Student: Which surface of the target does the binder cover?

Tutor: It covers several strands and neighbouring loops, mostly in the C-terminal part of large ribosomal subunit protein bL9 from unclassified Gammaproteobacteria. The structures and binding effects are plausible, but all are computed rather than measured.

Student: The target sequence is: MKVLLLKKIKNLGDIGKEVSVKSGYARNYLLPKKLALLPNKENIKIIEDKKKELQVAEEALKNEALQIKDKLKEYTISFKAQVQEEDKIFGSITLQNIIERLIQDGFNLEKKNVNLPSGPIKNLGTFAVNISLHSDVSVDISVVVEKEETVTS

The starting 94-residue minibinder is: SVLLDKIARAIARSGGNLSRRERRRMIRRLRRLIRRLRKQVVKLEGQITQKRQMIRDGEGDEDRLRRLVRFYRRYIRMLNREIRQARRLIRRLR

Predicted complex (target, then binder):
């Protein structure tokens, strides 16, 4: 039995694909759950309209992500920290601290968007962070940890 | 890196007139940096292995995982470059 998929289904195909499945699977699961449609002229148009709608929405999300990426390319996070010994800092700079700074600076990001490969930063230096803005859009930024100056003459 | 730049400038400005005490201190700092960077590389390699296993198991978003692996590899290349620079400076200080 042939059906047109309304959604991406793992191991079966993407939206709009015509697949051949067992009649019981189609009649008792795919069709009643609105996961597929029978391949007729009206349903083909429904699928094409749905694909166009999803494509427009996805392109809008991607364009928004590209604008954010352009802003982040010129952005560097700087933290000042007190030094415990040599280049080791008191405490650490965590992923949460980085996210809070990003939000403070106007970037609305969550933990799932940000990857800090070092884990909590415990030393002075420059550290790389990857920010995923969209499935096709990401950017690397730098986190700079510098010594907080305590002046003694 | 800031430490590497500072030491390279100090060597250049001194014309080889750094005291043995100063050279030994700089070498210790560079060796400590190398150790820290190597630990970071090992951790990143472990994360690459983990992400590749997740891809094989079908766990998570494969495209996102592959992008993370590429990012980790770029970062490892940068760390290895810094390690090589640190080793070069140690040879100059000896």
């Amino acid at each position: 039995m042939k059906v047109l998929l309304l959604k991406k289904i793992k191991n079966l195909g993407d939206i709009g694909k015509e697949v051949s499945v067992k009649s019981g699977y189609a009649r008792n699961y795919l069709l009643p759950k609105k996961l597929a449609l029978l391949p007729n002229k009206e349903n083909i148009k429904i699928i094409e309209d749905k694909k166009k709608e999803l494509q427009v929405a996805e392109e809008a999300l991607k364009n928004e992500a590209l604008q954010i990426k352009d802003k982040l390319k010129e952005y560097t996070i700087s933290f000042k920290a007190q030094v415990q010994e040599e280049d080791k800092i008191f405490g650490s700079i965590t992923l949460q601290n980085i996210i809070e700074r990003l939000i403070q600076d106007g970037f609305n990001l969550e933990k799932k968007n940000v990857n800090l490969p070092s884990g909590p930063i415990k030393n002075l230096g420059t550290f790389a962070v990857n920010i995923s803005l969209h499935s096709d859009v990401s950017v690397d930024i730098s986190v700079v940890v510098e010594k907080e100056e305590t002046v003694t003459s | 890196s800031v430490l590497l730049d500072k030491i390279a400038r100090a060597i250049a400005r001194s014309g080889g007139n750094l005291s043995r005490r100063e050279r030994r201190r700089m070498i210790r700092r560079l060796r400590r940096l190398i150790r820290r960077l190597r630990k970071q590389v090992v951790k990143l390699e472990g994360q690459i292995t983990q992400k590749r296993q997740m891809i094989r198991d079908g766990e998570g978003d494969e495209d996102r995982l592959r992008r993370l692996v590429r990012f980790y590899r770029r970062y490892i290349r940068m760390l290895n470059r810094e390690i090589r620079q640190a080793r070069r400076l140690i040879r100059r200080l000896r």

What does the first round, L44I/G58R/F71I, do?

Tutor: It gives a poorer predicted binder. Originally, binder Leu44 in helix 2 touches target Pro117, and Phe71 in helix 3 lies across target Pro117, Ala128, Val129, Asn130 and Asp140. Binder Gly58, in a loop, has no steady contact. The variant cannot be placed reliably. Isoleucine may cover that broad patch badly, but the edits are not separated.

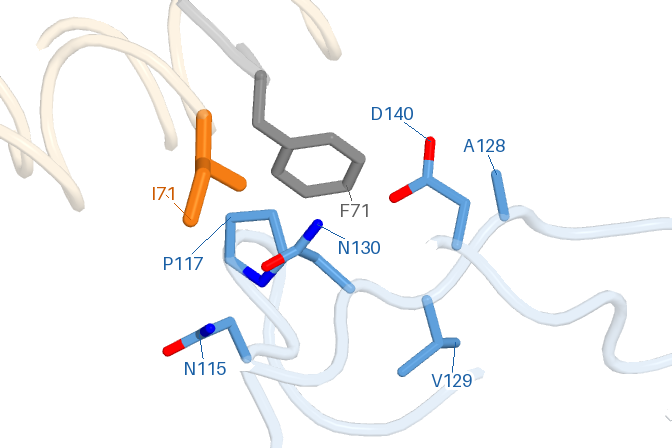
F71I near target Pro117, Ala128 and Asn130, with the old side chain gray, the new one orange and target residues blue. Here and below, any dashes link polar atoms that lie close in one sampled model; some don't hold up in repeat predictions, and the text doesn't count them.

Student: What about Q47L/Y72W?

Tutor: This is a poorer predicted binder than the start. Binder Gln47 in helix 2 has no regular partner, while Tyr72 in helix 3 rests on target Pro117. Tryptophan may be too bulky there, though the new contacts are uncertain.

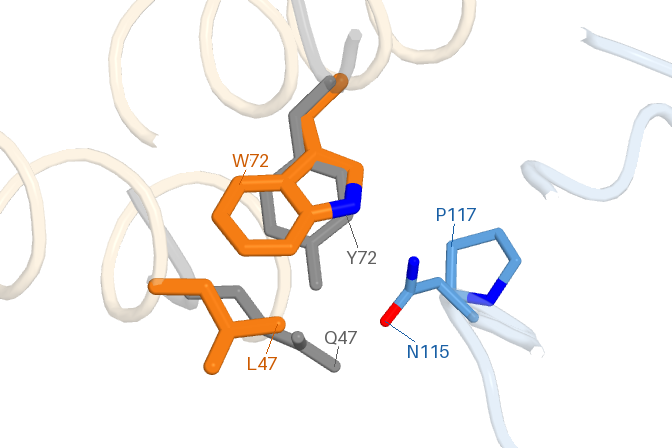
Y72W and Q47L beside target Asn115 and Pro117.

Student: And R36Y/R67F?

Tutor: The pair makes a poorer predicted binder, with no dependable placement. It removes the salt bridge from binder Arg36 in helix 2 to target Asp87, and the hydrogen bond from Arg67 in helix 3 to the backbone of target Ser135. Either loss could matter.

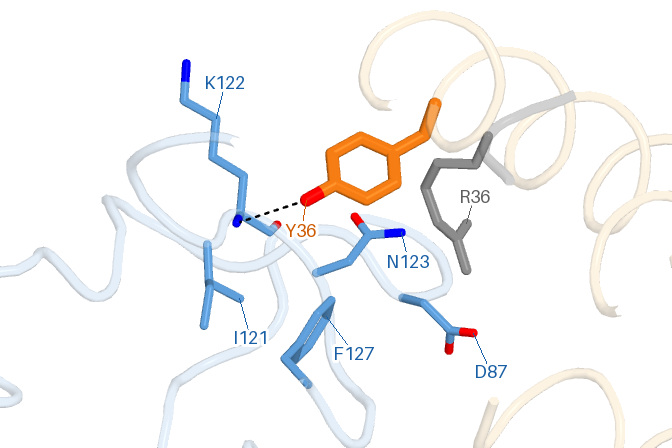
R36Y near target Asp87, Asn123 and Phe127.

Student: How does Q40W/Y72N fare?

Tutor: It is a poorer predicted binder, so the start remains the current lead. Binder Gln40 in helix 2 only grazes target Ser118. Tryptophan might crowd that loop, and asparagine offers target Pro117 no ring, but the arrangement is too uncertain to tell.

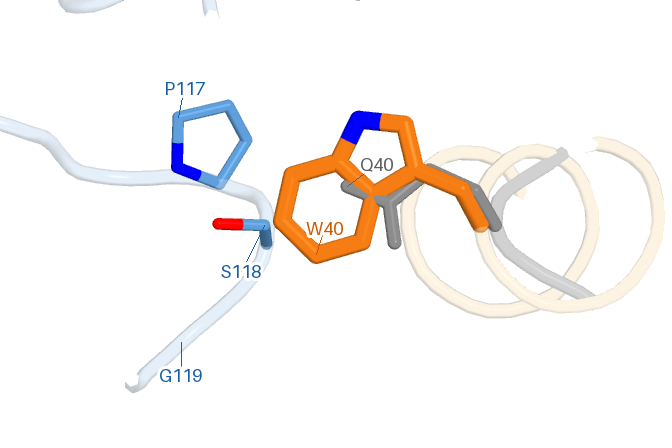
Q40W, overlaid on the earlier pose, near target Pro117, Ser118 and Gly119.

Student: What happens with L3V/Y72F?

Tutor: It yields a far better predicted binder, and both edits carry forward. In helix 1, binder Leu3 has no steady contact, whereas Val3 nestles against target Asp87 and Leu124. Binder Phe72 still meets target Pro117, and Arg36 gains a hydrogen bond to target Asn123. The new helix 1 foothold is a plausible cause, though neither edit is tested alone.

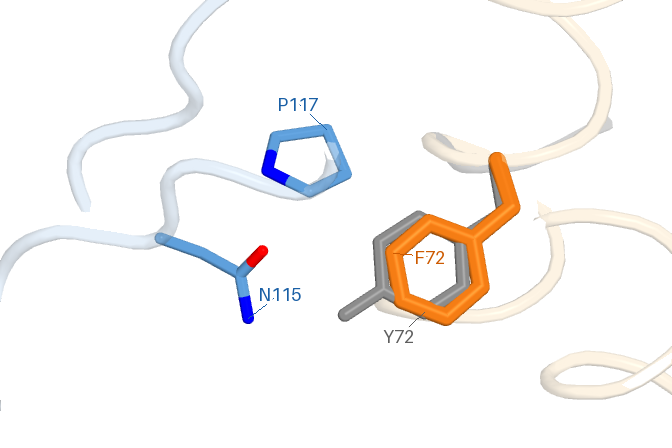
Y72F beside target Asn115 and Pro117.

Student: What does Q40F/Y75M do to the current lead?

Tutor: It becomes a far poorer predicted binder, with no settled position. In the lead, binder Gln40 touches target Ser118, and Tyr75 in helix 3 covers target Pro117 and Ala128. Flat aromatic rings stack well on proline, which flexible methionine may fail to imitate.

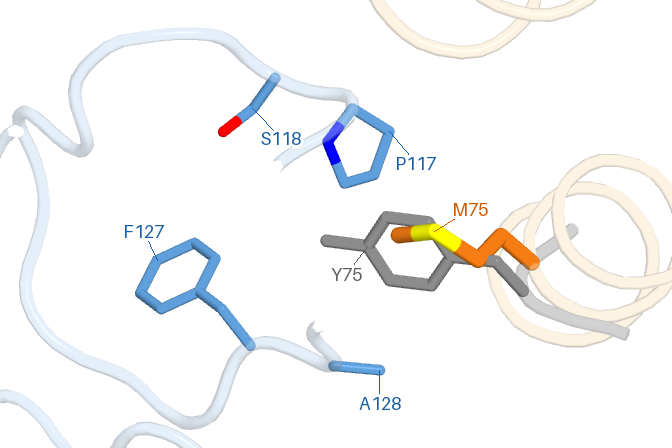
Y75M near target Pro117, Phe127 and Ala128.

Student: And F71K/Y75M?

Tutor: A far poorer predicted binder results. Two binder rings leave target Pro117 and Ala128, and the replacements' contacts are unclear. Lysine would probably also pay a price for burying its charge.

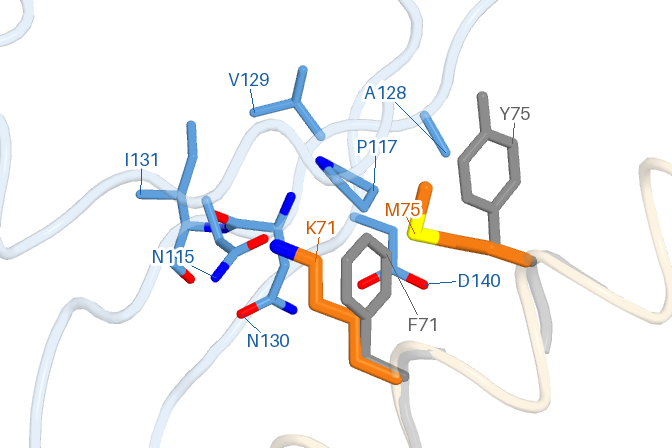
F71K and Y75M, overlaid on the earlier pose, near target Pro117, Ala128 and Asp140.

Student: What about F71M/Y75M?

Tutor: That too is a far poorer predicted binder, without a trustworthy fit. Both binder side chains are hydrophobic here, suggesting that this patch needs shape as well as greasiness.

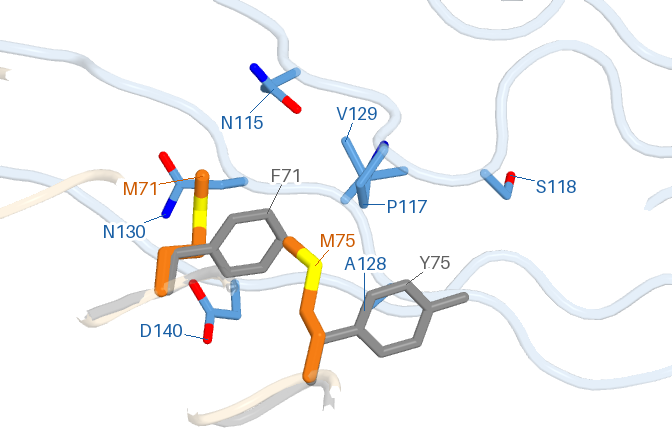
F71M and Y75M, overlaid on the earlier pose, near target Pro117, Ala128 and Asn130.

Student: How does the R32L/Y75F round go?

Tutor: It produces a far poorer predicted binder, whose placement is unresolved. Leucine cannot keep the salt bridge from binder Arg32 in helix 2 to target Glu86, and phenylalanine drops the hydroxyl of binder Tyr75. The charge, the hydroxyl or both may be needed.

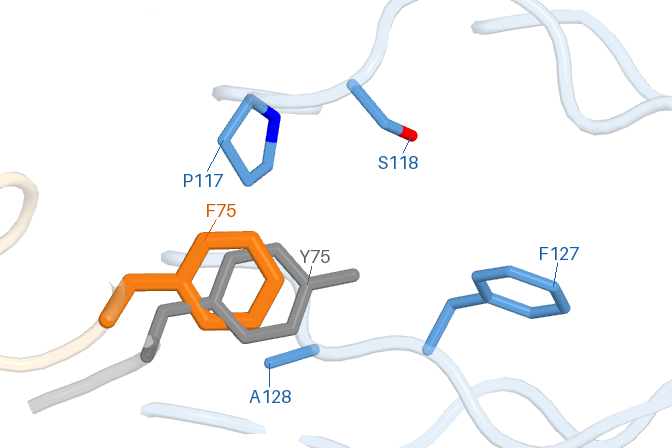
Y75F near target Pro117, Phe127 and Ala128.

Student: And V2M/K43R?

Tutor: This variant is a far poorer predicted binder. Binder Val2 in helix 1 sits against target Val144 and Glu146, while Lys43 in helix 2 just brushes target Pro117 and Ser118. Compact valine may suit that strand better than methionine, but no reliable structure confirms it.

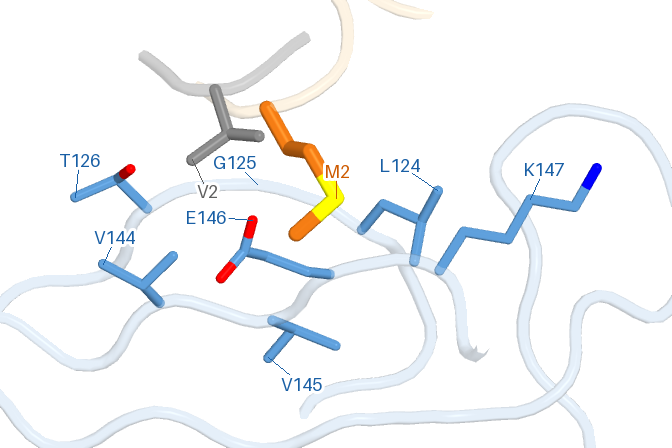
V2M, overlaid on the earlier pose, near target Thr126, Val144 and Glu146.

Student: What comes of K43E/G46R?

Tutor: A far poorer predicted binder, with no clear docking. Binder Lys43 makes only glancing contact and its helix 2 neighbour Gly46 has no steady partner, so the contacts do not explain the large drop.

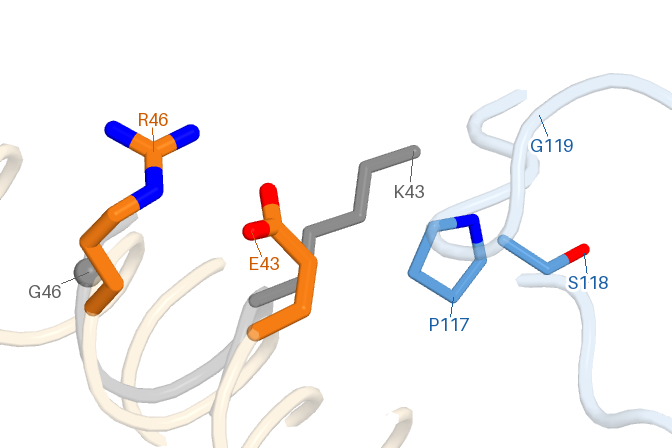
K43E and G46R near target Pro117, Ser118 and Gly119.

Student: What about R67N/F72Y?

Tutor: It is a better predicted binder and becomes the current lead. Binder position 67 trades its hydrogen bond to the target Ser135 backbone for a light touch on target Ser138. The restored binder Tyr72 keeps target Pro117 and adds packing and a hydrogen bond to target Asn115. Its hydroxyl may suit that polar edge, though Asn67 could contribute.

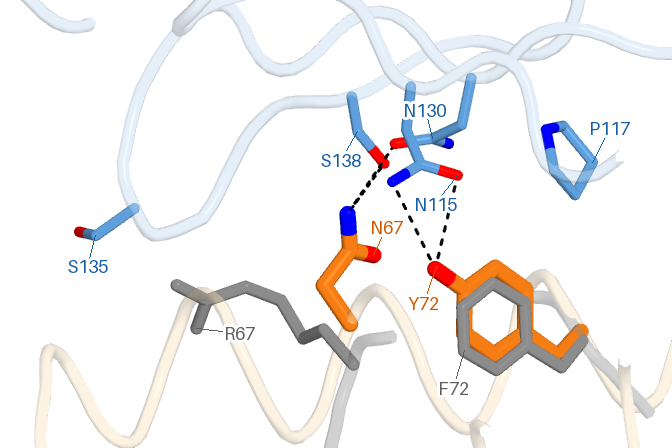
F72Y and R67N near target Asn115, Pro117, Ser135 and Ser138.

Student: And V2A/F71W?

Tutor: Together they make a far poorer predicted binder. Alanine shortens binder Val2, which now touches target Gly125 and Glu146, and tryptophan may overfill the space of binder Phe71. Without a credible placement, either remains suspect.

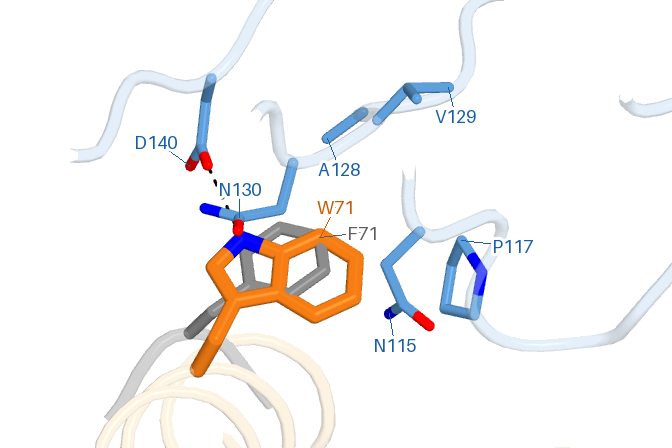
F71W near target Pro117, Val129 and Asp140.

Student: How does V41I/K43M fare?

Tutor: The result is a better predicted binder, and both edits stay. Binder Lys43 has no steady contact by now, whereas Met43 lies against target Pro117 and Ser118. Binder Tyr75 also reaches target Phe127, while Gln40 leaves target Ser118. Position 41 in helix 2 stays off the interface, so nonpolar packing by methionine is the likelier explanation, though unproven.

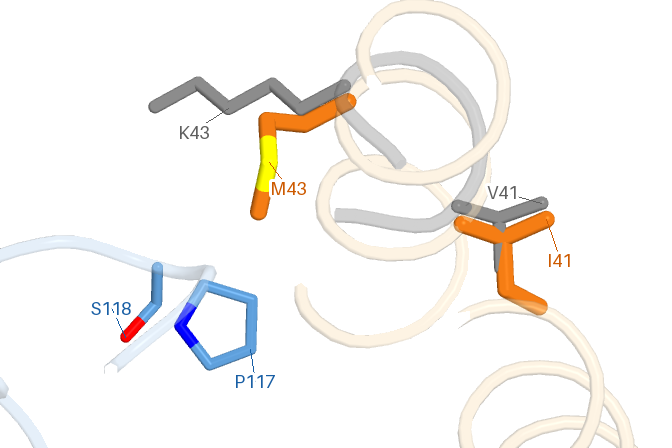
K43M and V41I with target Pro117 and Ser118.

Student: What does V2N/Y75M do?

Tutor: It gives a far poorer predicted binder that cannot be confidently positioned. In the lead, binder Val2 touches target Glu146, and Tyr75 both packs and hydrogen-bonds to the backbone of target Ala128. Methionine has neither ring nor hydroxyl, and every variant carrying Y75M falls behind, though always alongside another edit.

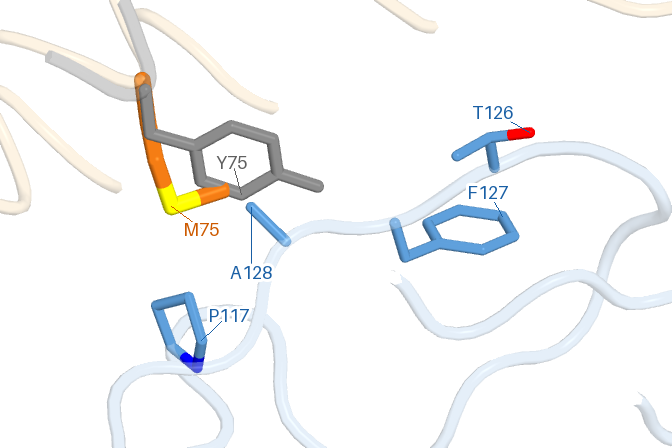
Y75M near target Pro117, Thr126, Phe127 and Ala128.

Student: And R64W/F71N?

Tutor: This is a far poorer predicted binder, with uncertain contacts. Binder Arg64 in helix 3 hydrogen-bonds to the backbone of target Lys112 in the lead. Replacing it may hurt, as may swapping the broad ring of binder Phe71 for a small amide.

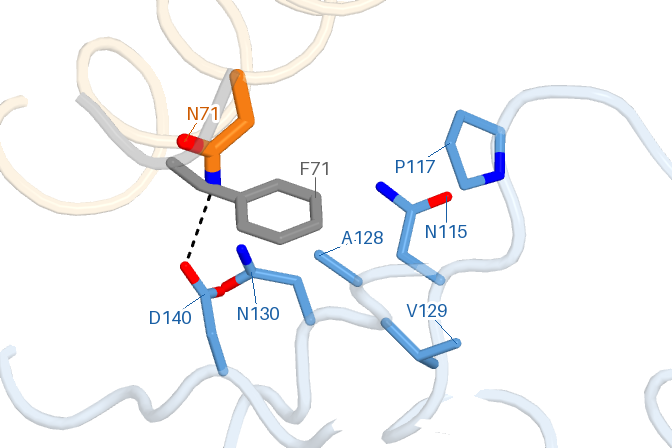
F71N near target Pro117, Ala128 and Asn130.

Student: What about V3S/Y75G?

Tutor: It makes a far poorer predicted binder. Binder Ser3 hydrogen-bonds to target Asp87 in place of valine's packing on target Asp87 and Leu124, and Gly75 keeps none of tyrosine's contacts. Binder Val2 also loses target Glu146, and binder Arg29 its packing and salt bridge with target Asp87. The new hydrogen bonds apparently cannot compensate.

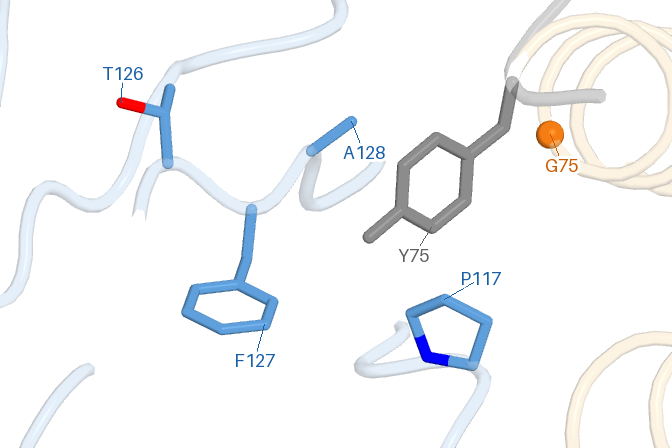
Y75G near target Pro117, Phe127 and Ala128.

Student: How does R36Y/Q47H/Q50E go?

Tutor: It gives a better predicted binder, and these helix 2 edits are kept. Binder Tyr36 gives up arginine's salt bridge to target Asp87 and hydrogen bond to target Asn123, but rests on target Asn123 and Phe127. Binder His47 newly touches target Pro117 and hydrogen-bonds to its backbone, while position 50 still has no partner. Binder Val2 gains target Val144 and a backbone hydrogen bond to target Thr126, and binder Arg29 shifts its packing from target Asp87 to Glu86. These additions may outweigh the losses. R36Y also appears in a losing round, so a combined result cannot judge a single edit.

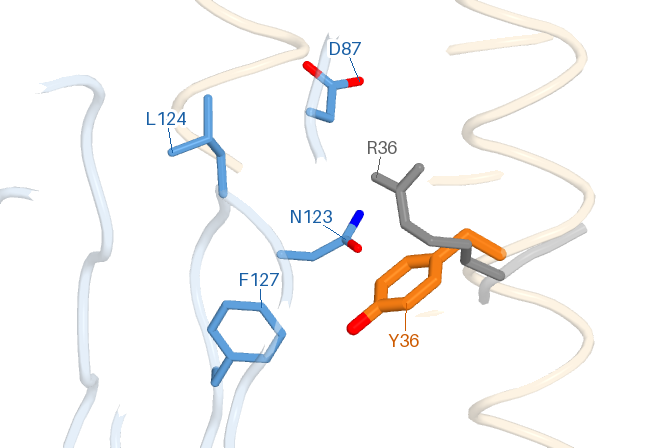
R36Y near target Asp87, Asn123, Leu124 and Phe127.

Student: Which design is best overall?

Tutor: This last one, a far better predicted binder than the start, with a confidently modelled interface. It carries L3V/R36Y/V41I/K43M/Q47H/Q50E/R67N, and its sequence is: SVVLDKIARAIARSGGNLSRRERRRMIRRLRRLIRYLRKQIVMLEGHITEKRQMIRDGEGDEDRLRNLVRFYRRYIRMLNREIRQARRLIRRLR

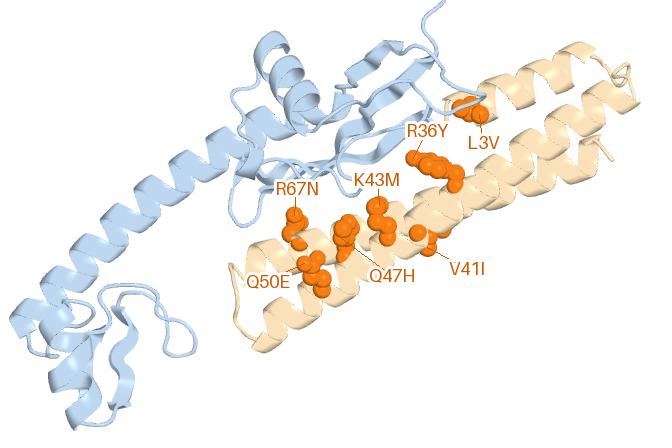
The final complex, with the target pale blue, the binder pale orange and side chains that differ from the start as orange spheres.

Student: So what does this target want from a binder?

Tutor: The predictions favor enclosing target Pro117 and covering the neighbouring strands. Binder Phe71, Tyr72 and Tyr75 supply rings, with the tyrosines also hydrogen-bonding to target Asn115 and Ala128, while binder Met43, Leu44 and His47 close in from helix 2. They also favor compact valines at binder positions 2 and 3, and accept Tyr36 against target Phe127.

Around the edge, binder Arg29, Arg32 and Arg74 meet the target's acidic Glu86, Asp87 and Asp140, and binder Arg64 and Asn67 add hydrogen bonds. The predictions argue against replacing binder Phe71, Tyr75 or Val2, even with similar side chains, and against tryptophan or asparagine at 72 and arginine or glutamate at 43, although each warning rests on combined edits.